Scientist: How does a small helical protein hold on to a surface where aromatic rings sit among charged side chains? It has to cover the rings without stranding the charges away from water. Our target is a glutaredoxin domain-containing protein from Saccharomycetales.

The target sequence is: MASVTYLKKAQAYIDNNQYFAISKSWCPDCHYLVAILKKYGVLNKFEILELDKLKDQKEAFELEKAFTQLSGRKWVPTIWANGKYFGTEQDLKKYESLDQTEEIFKKNGLL

The starting minibinder is: NELSVEELLRAVERFVADDRNFDIRRGQRFLRILRRYAPRLSDEEMSRYGYRVPSLIEYLEERLRRMLQ

Modelled complex:
Amino acid sequence: MASVTYLKKAQAYIDNNQYFAISKSWCPDCHYLVAILKKYGVLNKFEILELDKLKDQKEAFELEKAFTQLSGRKWVPTIWANGKYFGTEQDLKKYESLDQTEEIFKKNGLL
Amino acid sequence: NELSVEELLRAVERFVADDRNFDIRRGQRFLRILRRYAPRLSDEEMSRYGYRVPSLIEYLEERLRRMLQ
Repeated sequence: MASVTYLKKAQAYIDNNQYFAISKSWCPDCHYLVAILKKYGVLNKFEILELDKLKDQKEAFELEKAFTQLSGRKWVPTIWANGKYFGTEQDLKKYESLDQTEEIFKKNGLL
Repeated sequence: NELSVEELLRAVERFVADDRNFDIRRGQRFLRILRRYAPRLSDEEMSRYGYRVPSLIEYLEERLRRMLQ
């Protein structure tokens, strides 16, 4: 569904940033992501693309389709680590409830 | 229409960002308003800010679905 041009663009974001997420500035789920990254002192390691803030919203729409194809789910926030799908804020909520977040961040090189 | 599309979008964005005060009746009202506006946007309006409308609709649909289940 997404064009090759935008698949390459989306993949470049994922490949060029060791820790990458797509986001929307108004989304409380994305605010949760930021809060967890701050809690563990790793926010500065992330490139976070706020899709709603892109000047060209048609391009933002096409990029979102491309990210959706790469992750298998249309969702913000969606997180990649080390060039691979990591999860969403729902995964972080689960890790927090199980006290596993520090361990998982260490496994991914964040800590 | 008493609000511009941009004013409507800012109002909806502020409403959803204030997650702790999310209320079903206002959520349903905003969803209806966004659904009414989405098919009437010009190509220029779609390019500038109209693609934010589908995102907000999808968010409201999911948020309301969780609250009503």

Colleague: All the structures here, and all the verdicts on whether binding rises, falls or holds, are computed rather than measured. At the start, the binder's first helix lies against target Trp26, and a loop meets target Pro28. Its third helix runs across the site, from target Gln57 and Phe61 past Lys24 to Trp26 and Lys74. Each variant is made from the best design so far and compared with it.

Scientist: Should S55E be avoided?

Colleague: Yes, predicted binding drops. Binder Ser55, on the third helix, rests against target Lys24 and hydrogen-bonds to it. Glutamate might seem a natural partner for lysine, but the variant has no reliable bound arrangement. The longer side chain may not fit where serine does.

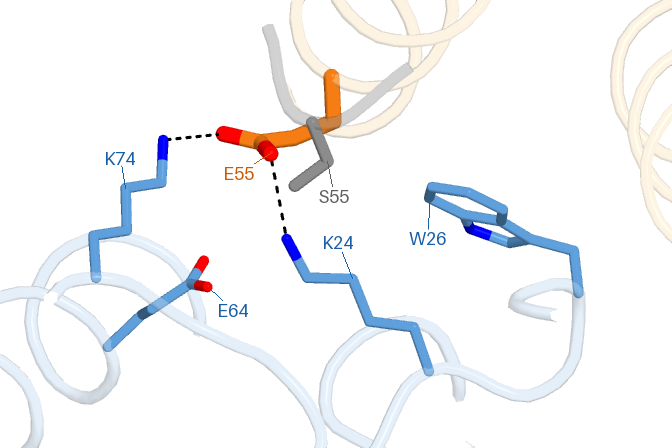
S55E is shown with the old side chain in gray, the new one in orange, and target Lys24, Trp26, Glu64 and Lys74 in blue. Only one of the repeated predictions is pictured each time, with dashes for its possible hydrogen bonds; the discussion ignores those that don't recur across predictions.

Scientist: Would you expect P39A with Y51L to loosen the binder's hold?

Colleague: No, the predicted hold tightens greatly, and both mutations carry forward. Binder Tyr51, on the third helix, lies against target Gln57, Lys58 and Phe61. The leucine instead nestles among target Lys24, Leu51, Asp52, Ala60, Phe61 and Glu64, a partly nonpolar patch that plausibly suits it. Both it and binder Arg52 gain backbone hydrogen bonds to target Gln57. Position 39, on the binder's second helix, makes no lasting target contact either way, but alanine could favor the helix. Neither mutation can take sole credit.

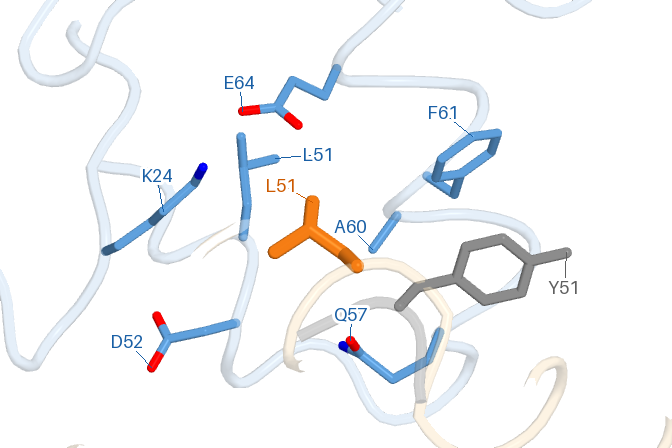
Y51L is shown among target Lys24, Leu51, Asp52, Gln57, Ala60, Phe61 and Glu64.

Scientist: What happens to binding if we go with Y59V?

Colleague: It is predicted to get much weaker. Binder Tyr59, on the third helix, lies against target Trp26 and Pro28, both good partners for an aromatic ring. With valine, no convincing complex emerges, probably because it is too short to cover them.

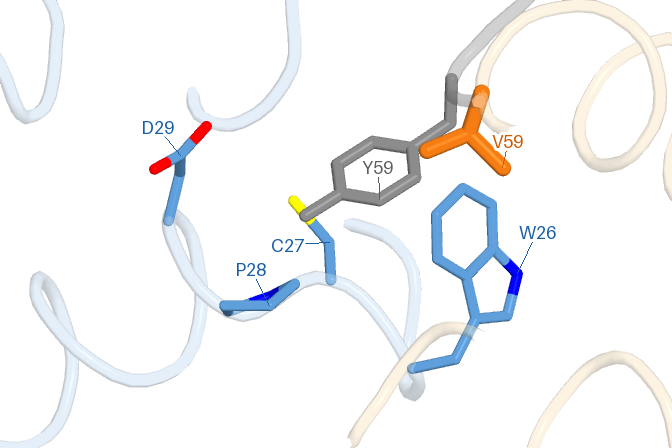
Y59V is shown beside target Trp26, Cys27, Pro28 and Asp29.

Scientist: Is the R52D variant better, worse or a tie?

Colleague: Far worse, by prediction. Besides its backbone hydrogen bond, binder Arg52 leans on target Asp52 and Gln57. Aspartate leaves the binder's placement uncertain, and repulsion from target Asp52 is a plausible cause.

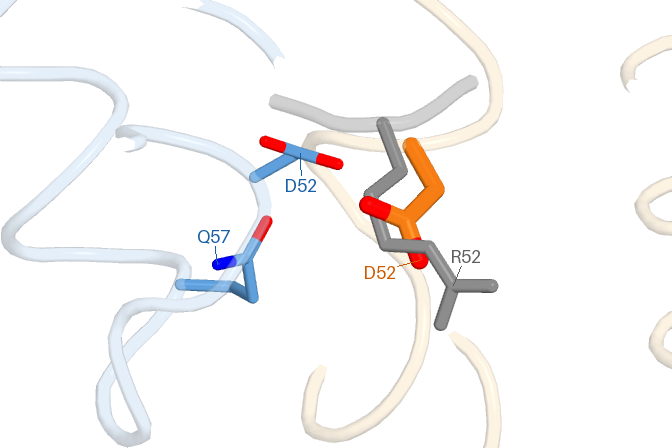
R52D is shown with target Asp52 and Gln57.

Scientist: Should we avoid combining L51I and Y59I?

Colleague: Yes, computed binding falls sharply. Binder Leu51 occupies the patch around target Phe61, while binder Tyr59 covers target Trp26 and Pro28. With both replaced, there is no dependable fit. Isoleucine branches close to the backbone and may suit neither spot, but the effects can't be separated.

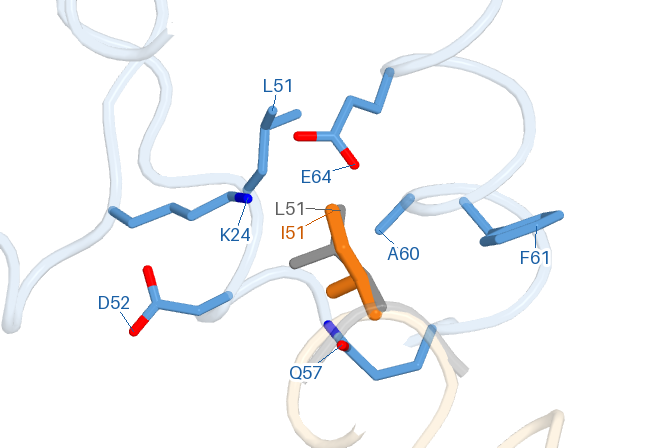
L51I is shown with target residues including Leu51, Ala60, Phe61 and Glu64.

Scientist: Would E13K loosen the hold?

Colleague: Yes, it is expected to loosen greatly, with no clear docking position. Binder Glu13, on the first helix, touches target Trp26 and sits near the like charge of target Asp52. On charge alone lysine ought to help, so the contacts don't explain this result.

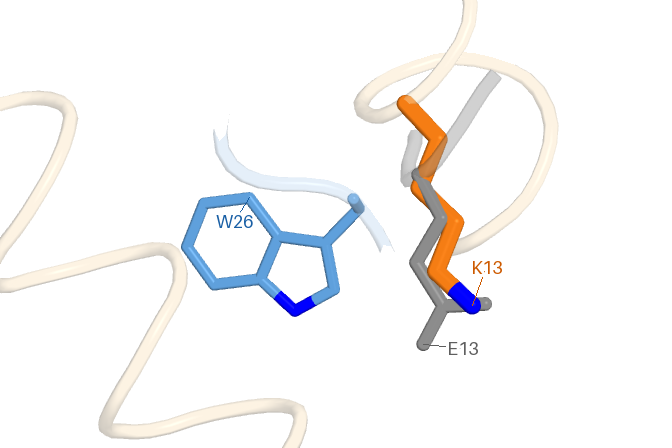
E13K is shown next to target Trp26.

Scientist: What does E58T do to binding?

Colleague: It weakens predicted binding severely. Binder Glu58, on the third helix, forms a salt bridge with target Lys74. Threonine is short and neutral, and losing that pairing may be why the variant can't be placed reliably.

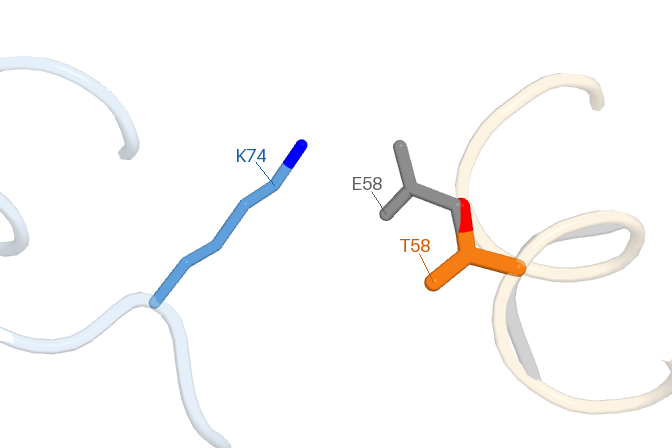
E58T is shown near target Lys74, with the variant laid onto the earlier design's pose.

Scientist: And E58G: better, worse or tie?

Colleague: Far worse in the prediction, again without a settled complex. Glycine also gives up the bridge to target Lys74, and it tends to destabilize helices. The missing charge is the simplest explanation common to both replacements.

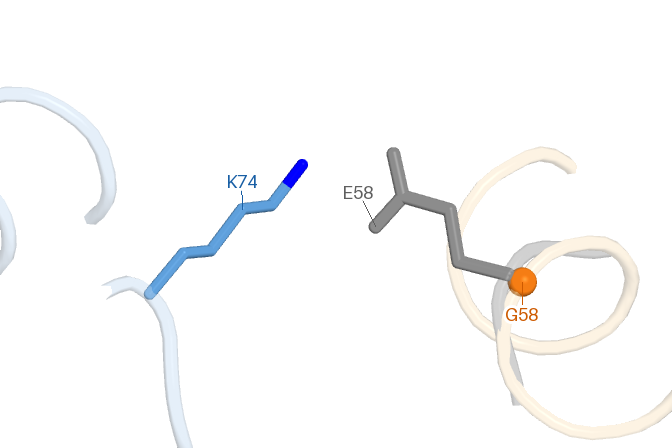
E58G is shown with target Lys74.

Scientist: Should E13W together with Y59I be avoided?

Colleague: Yes, modelled binding drops steeply, and no trustworthy arrangement remains. Binder Glu13 and Tyr59 meet target Trp26 from different helices. Enlarging one and shrinking the other may spoil the fit around that ring, though this pair can't tell us which matters more.

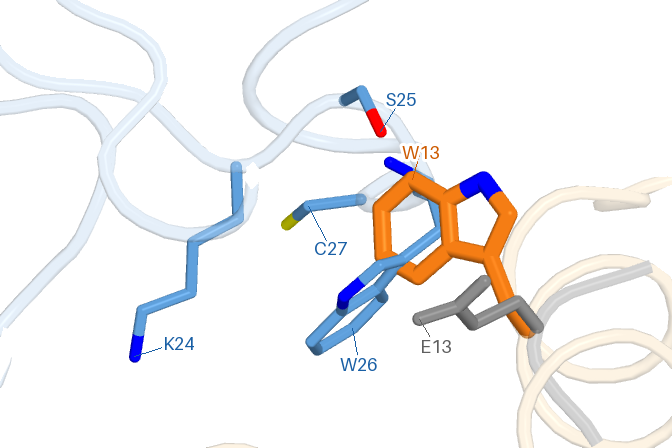
E13W is shown by target Lys24, Ser25, Trp26 and Cys27, with the variant superimposed on the earlier design's pose.

Scientist: Would you expect S47E with L51Y to loosen the grip?

Colleague: No, the predicted grip is about the same, so the best design so far keeps Ser47 and Leu51. Binder position 47, on the third helix, only grazes the target as either residue. The restored tyrosine takes up leucine's patch and adds a hydrogen bond to target Glu64, while binder Arg52 stops leaning on target Asp52 and Gln57. Those changes may offset each other. Since tyrosine works in this setting, we should be wary of crediting the earlier gain to leucine alone.

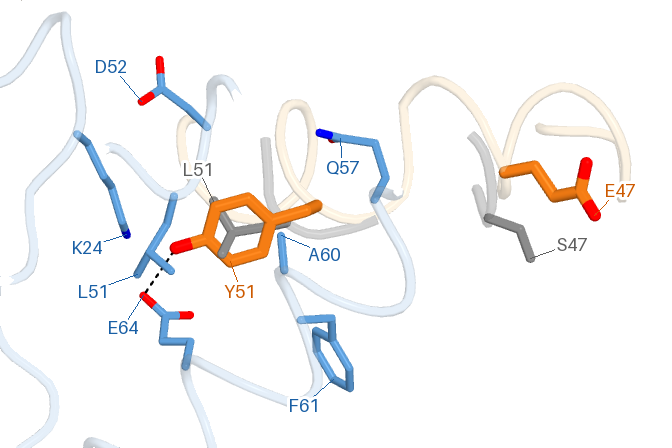
L51Y and S47E are shown with target residues including Asp52, Gln57, Phe61 and Glu64.

Scientist: What happens if we go with D19L and G50L?

Colleague: Binding is expected to get much weaker, and the bound position becomes unclear. Binder Asp19, in the loop, touches target Pro28, while binder Gly50, on the third helix, just brushes target Gln57 and Phe61. Leucine might disturb the loop, crowd the helix against the target, or both.

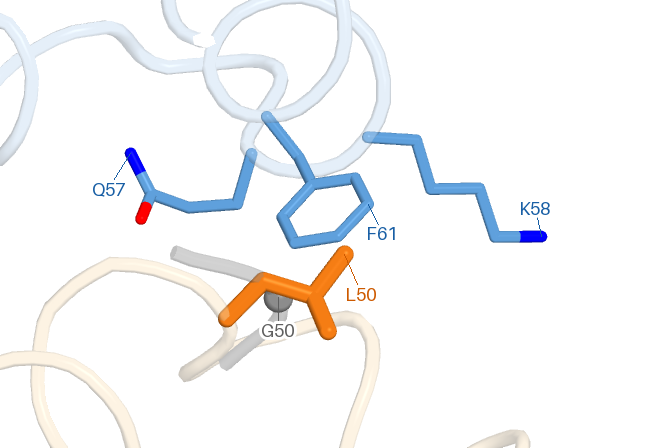
G50L is shown near target Gln57, Lys58 and Phe61.

Scientist: How would you tag R52Y with S55L: better, worse or tie?

Colleague: Far worse, as computed, with no credible docking. The binder gives up a positive charge beside target Asp52 and the hydroxyl that can bond to target Lys24. Either loss could be responsible, as both positions have already proved sensitive alone.

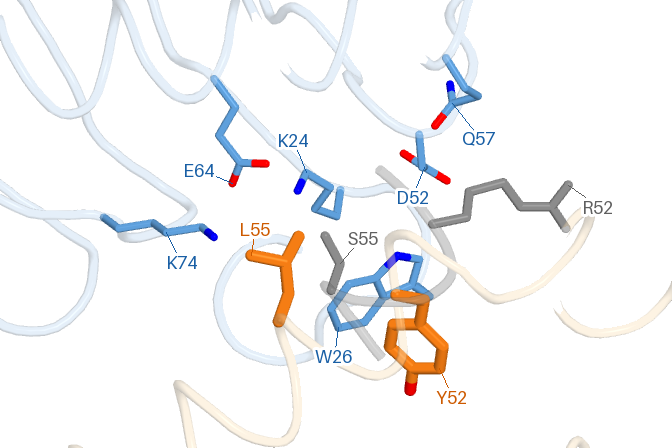
R52Y and S55L are shown with target residues including Lys24, Trp26, Asp52 and Gln57.

Scientist: Should we steer clear of S47R with L51S?

Colleague: Yes, predicted binding falls a long way, and the complex is poorly defined. Serine is too small and polar to mimic binder Leu51 against target Leu51, Ala60 and Phe61. Binder Ser47 skims target Lys58, so arginine there might also be repelled. Both reasons are inferences.

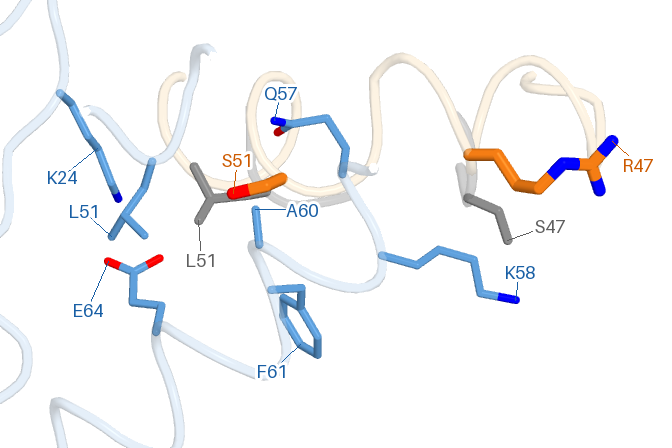
L51S and S47R are shown with target residues including Leu51, Lys58, Ala60 and Phe61.

Scientist: Would E13W on its own loosen the hold?

Colleague: Yes, the modelled hold is far looser, with no assured placement, even though binder Tyr59 is intact. A second tryptophan beside target Trp26 brings no evident benefit. Both lysine and tryptophan fare badly in place of binder Glu13, for reasons the contacts leave open.

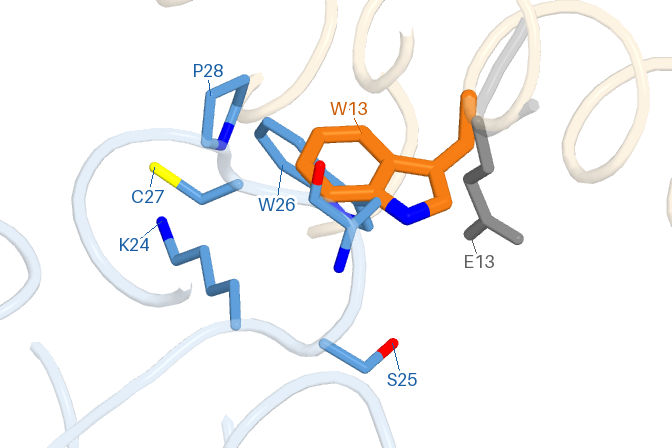
E13W is shown along target Lys24 through Pro28, with the variant laid onto the earlier design's pose.

Scientist: What becomes of binding with D19I and E58I?

Colleague: It is predicted to weaken greatly, leaving no clear bound structure. The binder loses the aspartate against target Pro28 and the glutamate paired with target Lys74. Given the other mutations of binder Glu58, the lost salt bridge could suffice, so this says little about D19I itself.

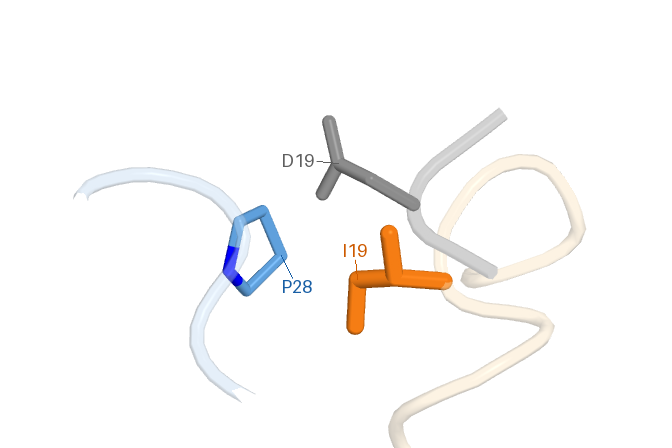
D19I is shown beside target Pro28, with the variant superimposed on the earlier design's pose.

Scientist: Is P54F better, worse or a tie?

Colleague: Far better, by prediction, and it carries forward. Binder Pro54, on the third helix, has no consistent target contact, whereas phenylalanine lies against target Phe61. Binder Met46 now reaches that ring too, although binder Ala17 leaves target Trp26 and binder Arg52 no longer packs against target Gln57. The gain may come from aromatic contact, from removing a proline inside a helix, or from both.

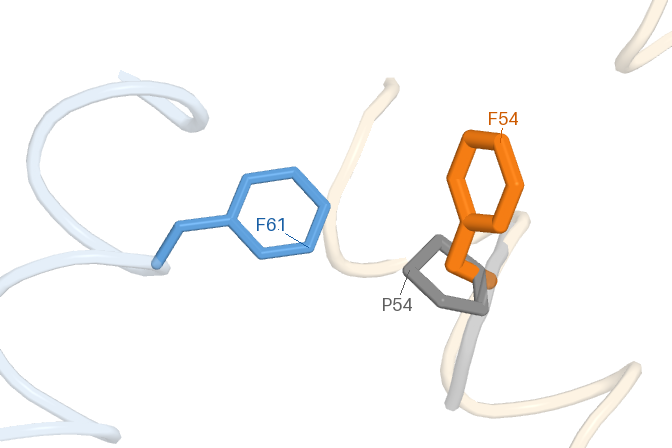
P54F is shown with target Phe61.

Scientist: Should L51I with L56W be avoided?

Colleague: Yes, expected binding drops heavily, and the binder has no reliable position. Binder Leu56, on the third helix, sits against target Trp26, where tryptophan may be too bulky. Isoleucine may also fit poorly in binder Leu51's place beside target Phe61, but neither mutation is tested alone.

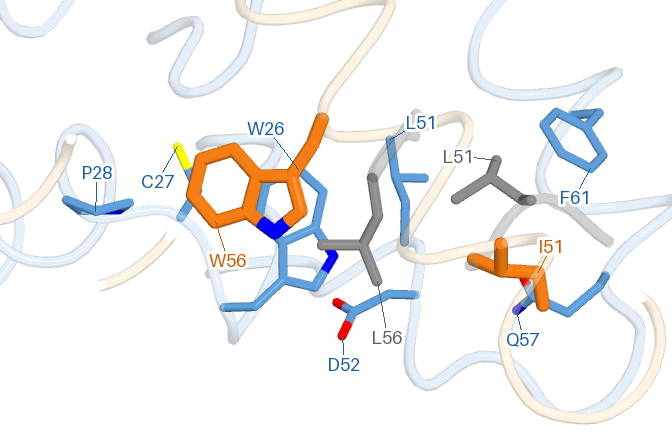
L51I and L56W are shown with target residues including Trp26, Pro28, Leu51 and Phe61.

Scientist: Which design comes out best overall?

Colleague: The one carrying P39A, Y51L and P54F. It is predicted to bind far better than the start, with a confidently modelled interface.

Its sequence is: NELSVEELLRAVERFVADDRNFDIRRGQRFLRILRRYAARLSDEEMSRYGLRVFSLIEYLEERLRRMLQ

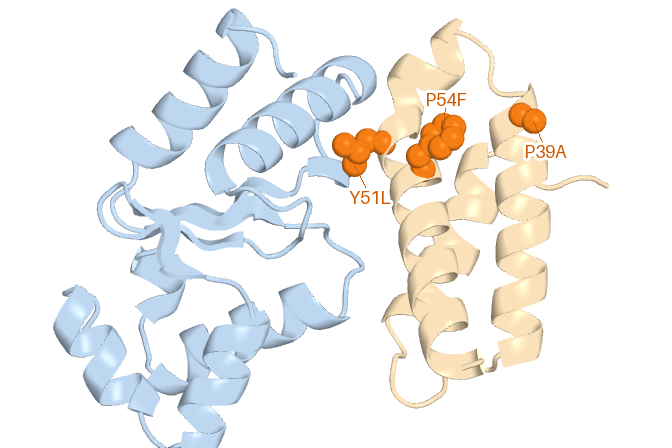
The whole final complex is shown with the target in pale blue, the binder in pale orange, and the side chains that differ from the start as orange spheres.

Scientist: So what does this target want from a binder?

Colleague: The predictions favor covering two aromatic patches. Target Phe61 is met by binder Met46, an aromatic ring at 54 and a substantial side chain at 51, where leucine serves, as does tyrosine alongside S47E. Target Trp26 is met by binder Glu13, Val16, Leu56 and the broad ring of Tyr59, which joins binder Asp19 against target Pro28.

Around those patches, they favor matched polar partners: small, hydrogen-bonding Ser55 for target Lys24, and acidic Glu58 for target Lys74. Binder Ser47 and Arg52 make backbone hydrogen bonds to target Gln57, and binder Asp43 pairs with target Lys58, although no mutation probes that bridge.

On the binder, the predictions argue against proline at 54, shrinking Tyr59, enlarging Ser55, neutralizing Glu58, making Arg52 acidic, or trading Glu13 for lysine or tryptophan.